Editing an antibody Fv against a NIPSNAP family protein

The surface covered by the binder, on a NIPSNAP family protein from Chloroflexota, ran from a helical stretch through a short loop and onto a strand. It presented several arginines among polar and hydrophobic side chains.

Target sequence: MGGCGAARVTVRLDSAPPVWLYAPHRRQTKPDILGARPVIYDMRTYDIAVGQVPKYLEAVDKVGLKVREDHGIKLAGWYYTDIGTLNRVVHIWAYEDYAHYEKARAAFRSDPRWVNEYQPMTRGLILKQSTQMMNAAPFSPQP

Starting heavy and light variable domains: VH: EVKLHQSGAELVNPGASVKISCKAPGYTFDFIATEWVKQRPGHGLEWIGEINTLYNKINYNEKFKDKATFTADTSSNTAYMQLSSLTSDDSAVYYCAKHSTQYWGQGTTVTVSS VL: DIELTQSPSSMYASLGERVTITCKASQDIDEDLNWFQQKPGKSPKTLIYHAESLLDGVPSRFSGSGSGQDYSLIISSLEFEDMGIYYCLQGWYVPLTFGGGTKLELK

Backbone model:
């Protein structure tokens, strides 16, 4: 059983973003909270091979975090399961906007440290992935 | 340009083993996993597996786990793939690659006599 | 295993023409897709890694794009030395898998 429903939602990859949420005929008596959110979040959920979460964390700690940081990507949170679906990690990354998202992802994935060190360390550890691009609620901590 | 150098062509008997080498310049490829790939007409390209000596990690394609064995000598920056119990289905060109298949060796032709 | 379906399997094109070759993955592979060229009797030569990154020394007429399951290799203006077979390769899931190839011939 190779990869599974780790399909990435890509509805916002191109020039036609779904901007109907900001239509001028929306009724609001208070400030439009949805219009004040330039920062976006990439939440990545991986099912890791049984018993291999420590090895995955090692790759992230030794290589992956620094590479992303050097390319202007901020960690918003990194978690792994204790109870429930075991061997699952959830990690969330903040970007300034979708233009920054596209540029920064291209940059860090072509970084020699990513290609030559990180990828070989993690290959075979990820059994399933899913991603969600998200907005922060107004009360969410900032990274 | 940096090139990976593979050992020469092999003509071998059925049931024998062969060991293919892949040497890279040491200063450029010290911590880089080596990929092994099989190519033959009618079957396309097949990934055999990879060896990463920095983290002592080997991934075999399940199809080849009883056929191929990876080793490496870091002092000479050379990776090896041994193919065992050879049959005519093992006749192919075998490539090594590094930097996640960005750089390829010249290929090693293995011919298993009928 | 992840299946990579290339289209077309072969094509003819004229010098100077814009050429597009596609690769569709059976699942999302997070842009971990390489493109390489192979000429008869020669070893593969990688052109693009991670969907859109051009390897050093590869002519700028080559470009790659795509995300999720759908990827493209583009040659903006075909030159004679571009003839050969083009393959895609995904590296996100083990085992790594290859497309069936696209043979590009001069018209």

Residues are numbered sequentially along each chain, not by an antibody scheme. H: and L: mark the binder's heavy and light chains, and unprefixed residues belong to the target. Every structure and outcome here came from computation, and none from an assay.

At the start, H:Glu35 and H:Glu50 formed salt bridges with Arg123 in the target's loop. L:Asp30 and L:Glu31 in CDR-L1 paired with the basic patch of Arg44, Arg105 and Arg109. CDR-H3 met the helix at Val115 and Asn116, and CDR-L3 lay along Arg123 to Gln129. Each mutant was made from, and compared with, the best design so far, called the incumbent.

The first mutant, with threonine in place of L:Glu52 and phenylalanine in place of L:Tyr93, was predicted to be affinity-neutral. The glutamate had rested on Ala106, whereas threonine found no lasting partner. The ring at L:93 spread from Leu127 to Ile126 and Lys128, while L:Trp92 lost Tyr46. Small gains and losses may have cancelled, and the starting design stayed.

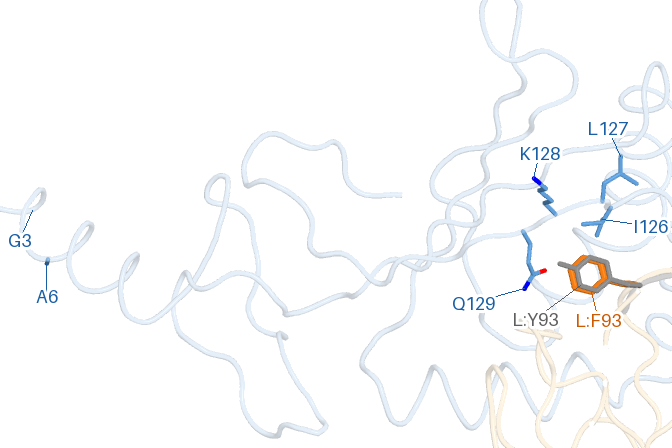
Phenylalanine in place of L:Tyr93 near Ile126, Leu127 and Lys128, with the old side chain gray, the new one orange and target residues blue. Dashes in these pictures mark polar contacts in a single prediction; a bond that most other predictions lack is treated as absent in the text.

With serine in place of H:His99, the modelled binder seemed stronger. Histidine had both packed against Asn116 and hydrogen-bonded to it, and serine kept just the hydrogen bond. A small polar group perhaps fitted more easily against this helix than a ring. This mutant became the incumbent.

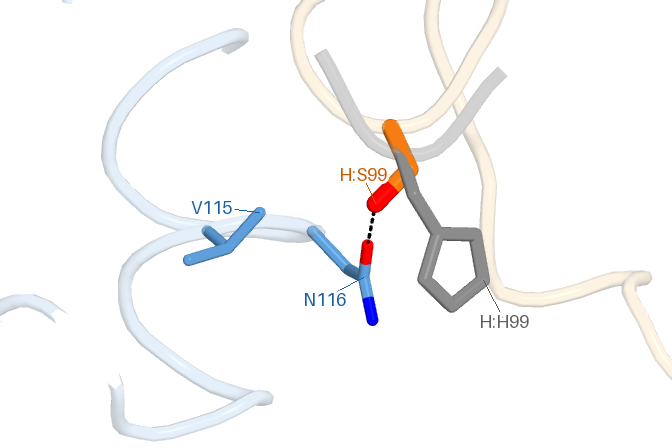
Serine in place of H:His99, beside Val115 and Asn116.

Phenylalanine in place of L:Tyr49, together with tryptophan in place of L:Leu96, was a large predicted loss for binding. The framework tyrosine had lain against Ser110 and the leucine had grazed Arg123, but the mutant could not be placed reliably on the target. Tryptophan may have been too bulky beside the arginine, though the missing hydroxyl could not be ruled out.

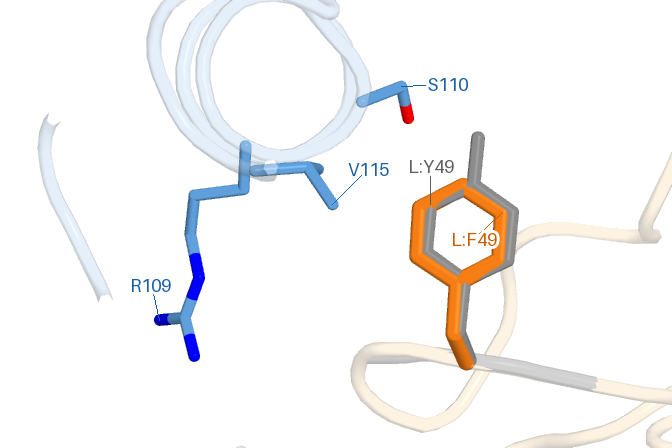
Phenylalanine in place of L:Tyr49, laid onto the earlier pose, with Arg109, Ser110 and Val115.

With valine in place of H:Leu54 and tryptophan in place of L:Gly91, predicted recognition was far poorer than the incumbent's, and no trustworthy complex emerged. The leucine had made no consistent contact. The glycine had hydrogen-bonded to Arg123 through its backbone, so crowding there was the likelier explanation.

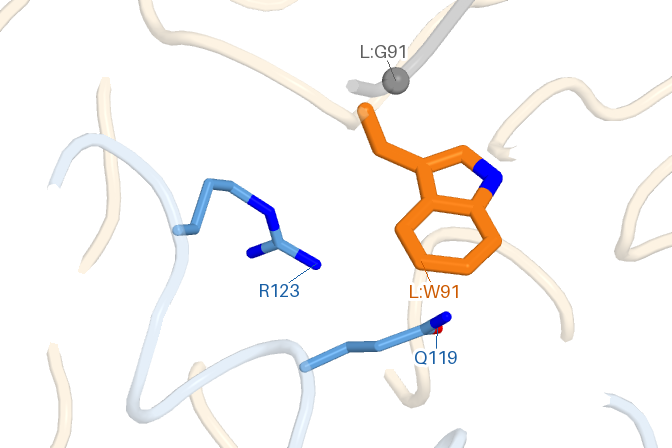
Tryptophan in place of L:Gly91, near Gln119 and Arg123.

Computed binding with tyrosine in place of L:Gly91 was much worse than the incumbent's. Here a single edit was enough to leave the binding mode uncertain. With both aromatics faring alike, the backbone's approach to Arg123 appeared to leave no room for a large side chain.

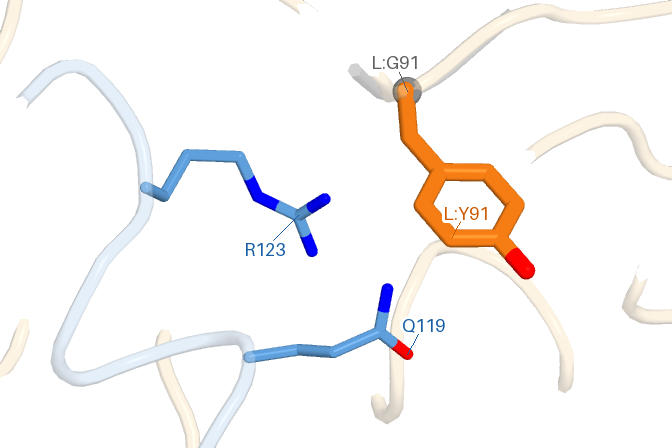
Tyrosine in place of L:Gly91, laid onto the earlier pose, with Gln119 and Arg123.

The mutant with serine in place of H:Lys57 and phenylalanine in place of both L:Trp92 and L:Tyr93 left predicted affinity about unchanged. Serine gave up the lysine's hydrogen bond to the Arg123 backbone and only brushed Lys55. L:Phe92 kept Ile126 and Gln129 but not Tyr46. L:Phe93 stayed on Leu127 and reached Lys128, losing the tyrosine's hydrogen bond to the Gln129 backbone. The contacts did not explain why these losses cost so little, and the incumbent stood.

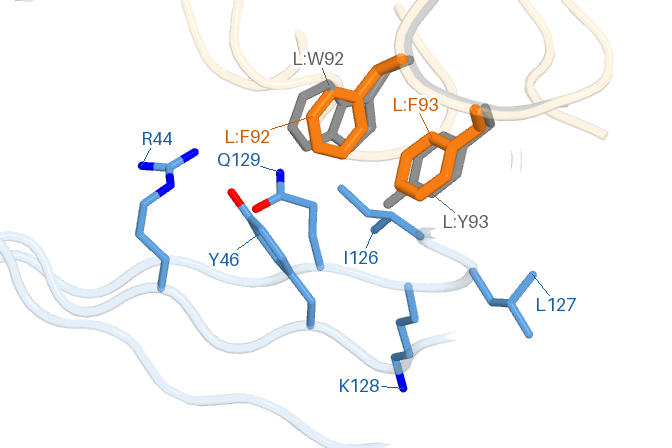
Phenylalanine in place of L:Trp92 and L:Tyr93, with Tyr46 and Ile126 to Gln129.

Phenylalanine in place of both L:Trp92 and L:Leu96 gave a seemingly stronger binder in the model. L:Phe92 again held Ile126 and Gln129 without Tyr46, and H:Ser100 lost a hydrogen bond to Gln119. L:Phe96 packed against Arg123, which leucine had hardly reached. An aromatic face suits arginine's flat, charged group, and phenylalanine may have filled a space too tight for tryptophan. Neither edit was tested alone, and both were carried forward.

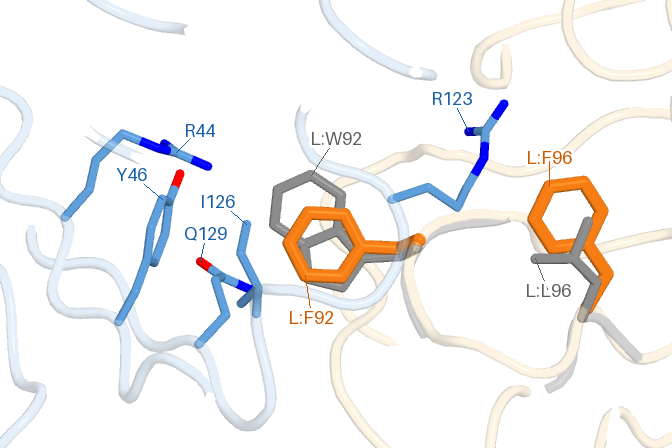
Phenylalanine in place of L:Trp92 and L:Leu96, with Tyr46, Arg123, Ile126 and Gln129.

Glycine in place of H:Phe31, glutamine in place of H:Asn52 and tyrosine in place of H:Lys57 amounted to a large computed loss. The ring's packing on Asn116 dwindled to glancing contact. Glutamine, like asparagine, only skimmed Pro120 and Met121, and tyrosine kept the bond to the Arg123 backbone. H:Ile32 also left Pro120, and L:Glu31 lost its backbone hydrogen bond to Arg109, suggesting a wider shift that could not be assigned to one edit.

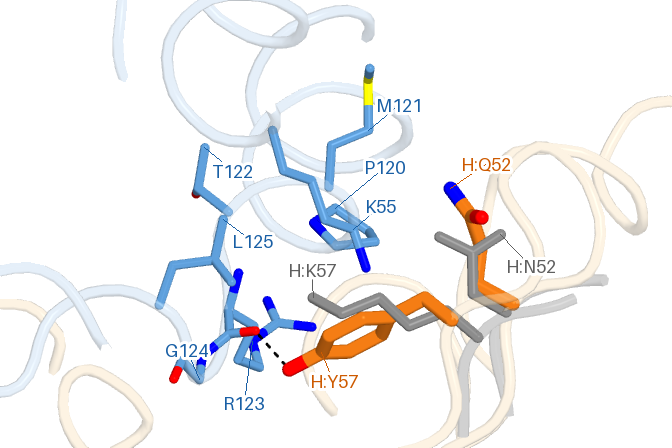
Tyrosine in place of H:Lys57 and glutamine in place of H:Asn52, near Pro120, Met121 and Arg123.

With glutamine in place of H:Asp30 and aspartate in place of H:Tyr55, predicted recognition improved. Position H:30 remained at the fringe of Asn116. The aspartate abandoned tyrosine's packing on Met121 and lay just within reach of the target's Lys55, while H:Ser100 gained hydrogen bonds to Gln119 and the Val115 backbone. Charge complementarity or better seating of CDR-H3 may have helped. The pair entered the incumbent.

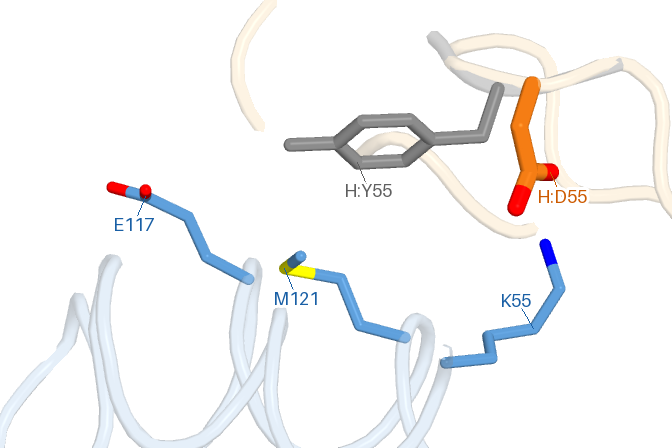
Aspartate in place of H:Tyr55, with the target's Lys55, Glu117 and Met121.

With phenylalanine in place of H:Asp55 and serine in place of H:Lys57, modelled binding fell far below the incumbent's. Phenylalanine restored packing on Met121 but removed the charge near Lys55, and serine lost the Arg123 backbone. H:Phe31 left Asn116, H:Ile32 moved from Pro120 to Asn116, and H:Ser100 released Val115. Since serine had been tolerated in another combination, the return to an aromatic at H:55, or the pairing itself, was suspect.

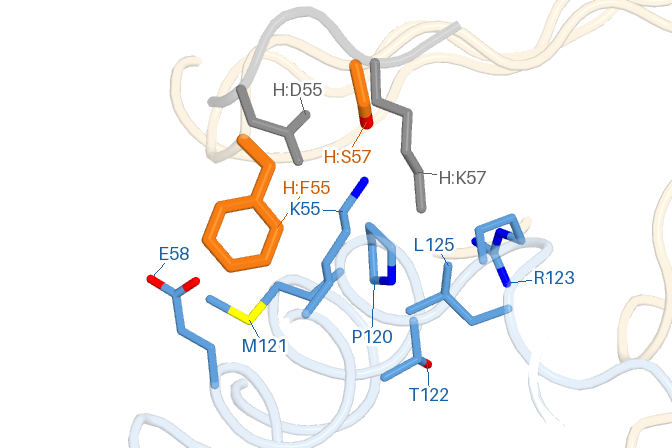
Phenylalanine in place of H:Asp55 and serine in place of H:Lys57, with the target's Lys55, Met121 and Arg123.

The mutant with glutamine in place of H:Ser99 and glycine in place of L:Asp32 sharply reduced predicted affinity. Glutamine packed on Val115 and Asn116 but lacked serine's hydrogen bond. Glycine lost the aspartate's bond to Gln119 and merely grazed Arg109, and H:Ser100 let go of Val115 and Gln119. Added packing apparently could not replace this polar network.

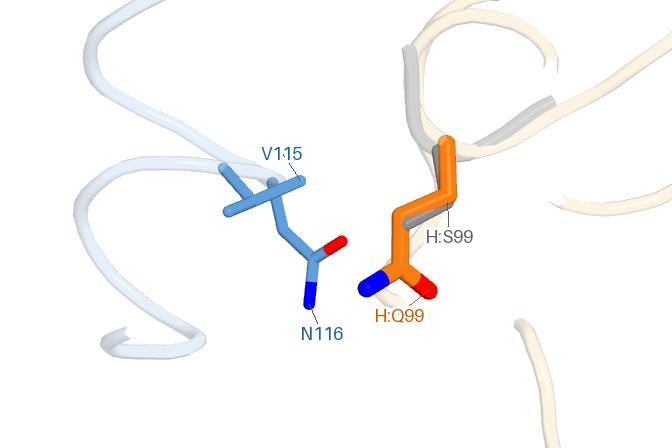
Glutamine in place of H:Ser99, beside Val115 and Asn116.

Phenylalanine in place of H:Ile32, arginine in place of H:Leu54 and asparagine in place of H:Ser100 yielded a binder that looked stronger when modelled. Packing at H:32 moved from Pro120 to Glu117. Where leucine had been idle, arginine lay against Glu117 and Met121 and formed a salt bridge with the glutamate. H:Lys57 gained Met121 and a hydrogen bond to the Pro120 backbone, while H:Asn52 traded its own bond there for packing. These gains plausibly outweighed the hydrogen bonds to Val115 and Gln119 that asparagine failed to keep. All three edits were retained.

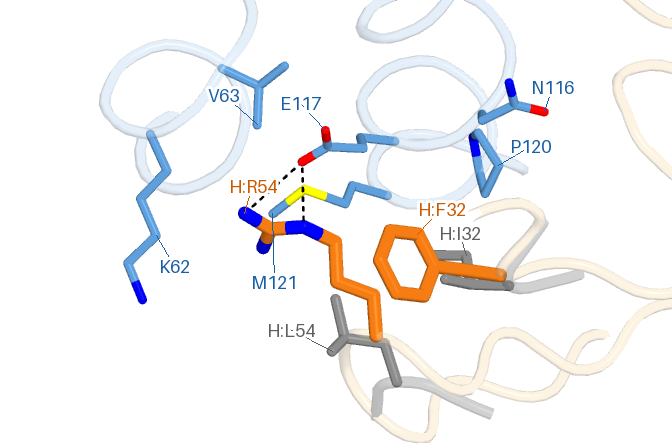
Phenylalanine in place of H:Ile32 and arginine in place of H:Leu54, with Glu117, Pro120 and Met121.

Lysine in place of H:Arg54, glutamate in place of H:Asn59 and tryptophan in place of L:Phe92 were together a heavy predicted loss, with no dependable pose. The edits touched the Glu117 salt bridge, a marginal contact with Arg123 and Gly124, and the packing on Ile126 and Gln129. Tryptophan had served in earlier incumbents, which pointed tentatively to the heavy-chain edits.

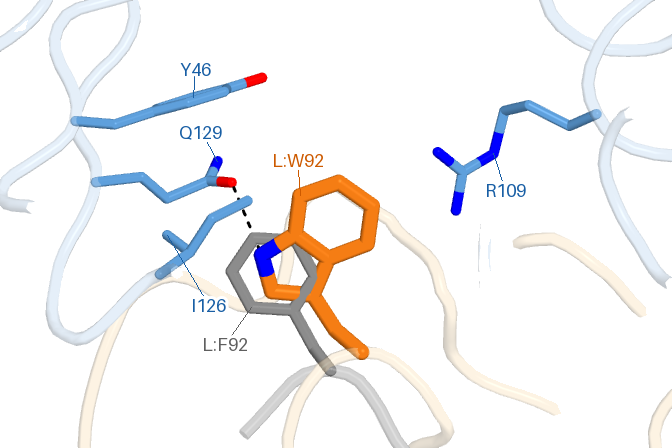
Tryptophan in place of L:Phe92, with Tyr46, Ile126 and Gln129.

With lysine in place of H:Ser99, glutamine in place of L:Tyr93 and leucine in place of L:Phe96, computed recognition was much poorer, and the binder's placement was uncertain. A long, charged side chain replaced the small partner of Asn116, and the rings covering Ile126 to Lys128 and Arg123 were removed. Any of these might have contributed, although leucine had been accommodated before.

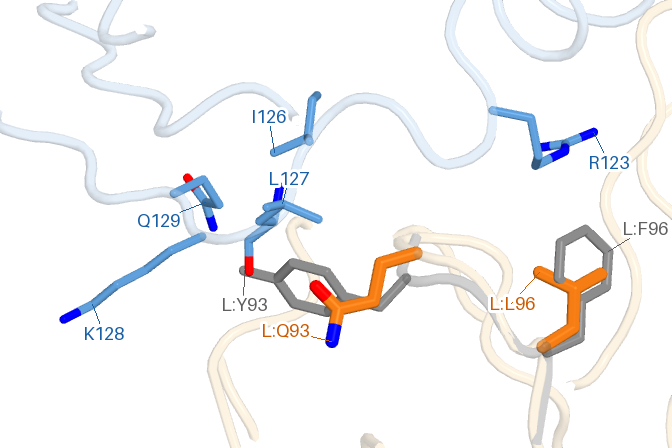
Glutamine in place of L:Tyr93 and leucine in place of L:Phe96, laid onto the earlier pose, with Arg123 and Ile126 to Gln129.

With serine in place of H:Phe31 and asparagine in place of L:Asp28, predicted binding was on par with the incumbent's. Serine still packed on Asn116, so the ring seemed dispensable. Asparagine turned a faint contact with Gln129 into a hydrogen bond, but H:Arg54 lost its packing on Glu117. Neither edit was kept.

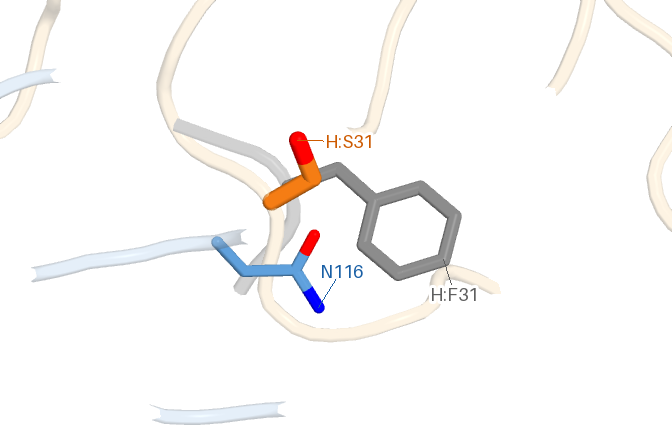
Serine in place of H:Phe31 beside Asn116, with the old binder laid onto the new pose.

Tyrosine in place of H:Lys57, this time alone, greatly lowered predicted affinity. It kept the hydrogen bond to the Arg123 backbone but lost the one to Pro120 and the packing on Met121, from which H:Arg54 also withdrew. New contacts from H:Phe32 to Asn116 and H:Asn100 to Arg123 did not compensate. A rigid ring probably fitted the end of this helix less well than flexible lysine, in keeping with the earlier mutant that carried it.

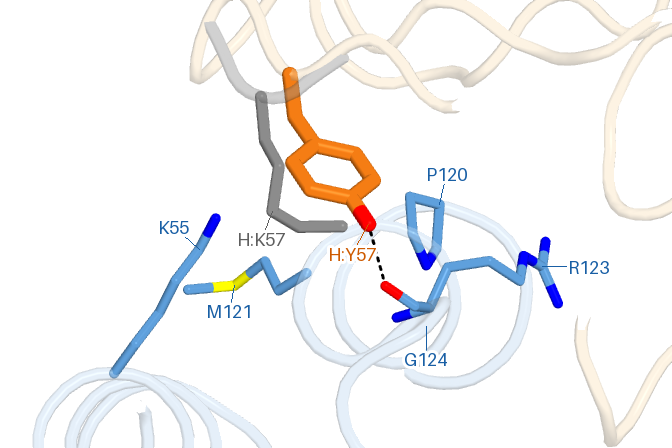
Tyrosine in place of H:Lys57, with Pro120, Met121 and Arg123.

Glutamine in place of H:Glu50, serine in place of L:Asp30 and tryptophan in place of L:Glu31 gave a seemingly far weaker binder, for which no credible complex was modelled. The old side chains had formed salt bridges with Arg123 and with the patch of Arg44, Arg105 and Arg109. Stripping negative charge from both sites was the probable cause, though the edits were not separated.

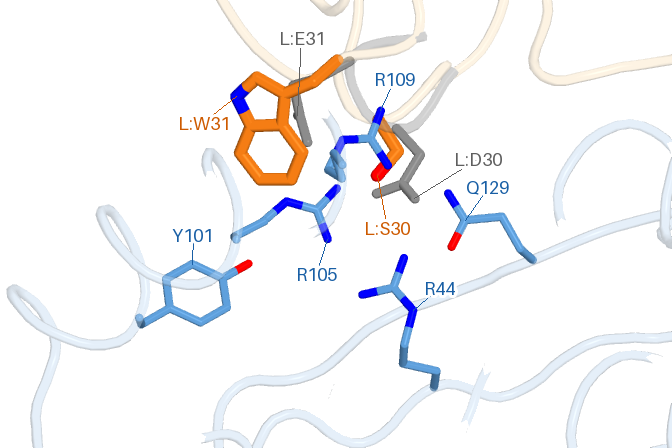
Serine in place of L:Asp30 and tryptophan in place of L:Glu31, laid onto the earlier pose, with Arg44, Arg105 and Arg109.

The best design overall carried H:Gln30, H:Phe32, H:Arg54, H:Asp55, H:Ser99, H:Asn100, L:Phe92 and L:Phe96. It was predicted to bind far better than the start, through a confidently modelled interface in which H:Asp55 now formed a salt bridge with the target's Lys55.

Final sequences: VH: EVKLHQSGAELVNPGASVKISCKAPGYTFQFFATEWVKQRPGHGLEWIGEINTRDNKINYNEKFKDKATFTADTSSNTAYMQLSSLTSDDSAVYYCAKSNTQYWGQGTTVTVSS VL: DIELTQSPSSMYASLGERVTITCKASQDIDEDLNWFQQKPGKSPKTLIYHAESLLDGVPSRFSGSGSGQDYSLIISSLEFEDMGIYYCLQGFYVPFTFGGGTKLELK

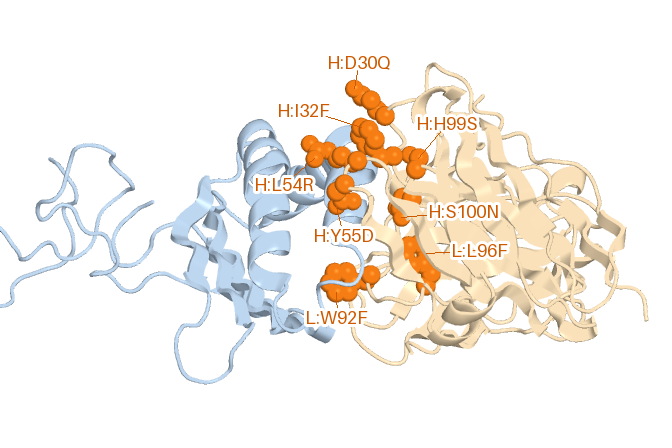
The whole final complex, with the target pale blue, the binder pale orange and side chains that differ from the start as orange spheres.

The predictions favored a binder that surrounded Arg123, with acids at H:35 and H:50, phenylalanine at L:96 and glycine at L:91. They favored acids at L:30 and L:31 for the basic patch, and aromatics at L:92 and L:93 along Ile126 to Gln129. The helix was best served by small, polar H:Ser99 at Asn116, by L:Asp32 and L:His50 at Gln119, and by H:Phe32 and H:Arg54 at Glu117. H:Lys57 reached the backbone of Pro120 and Arg123, and an acid at H:55 complemented Lys55.

The clearest things to avoid, each shown by a single edit, were tyrosine at L:91 and at H:57. On evidence from combined edits only, the predictions also disfavored tryptophan at L:91 or L:96, long side chains at H:99, an aromatic at H:55, and removal of the acids facing the target's arginines.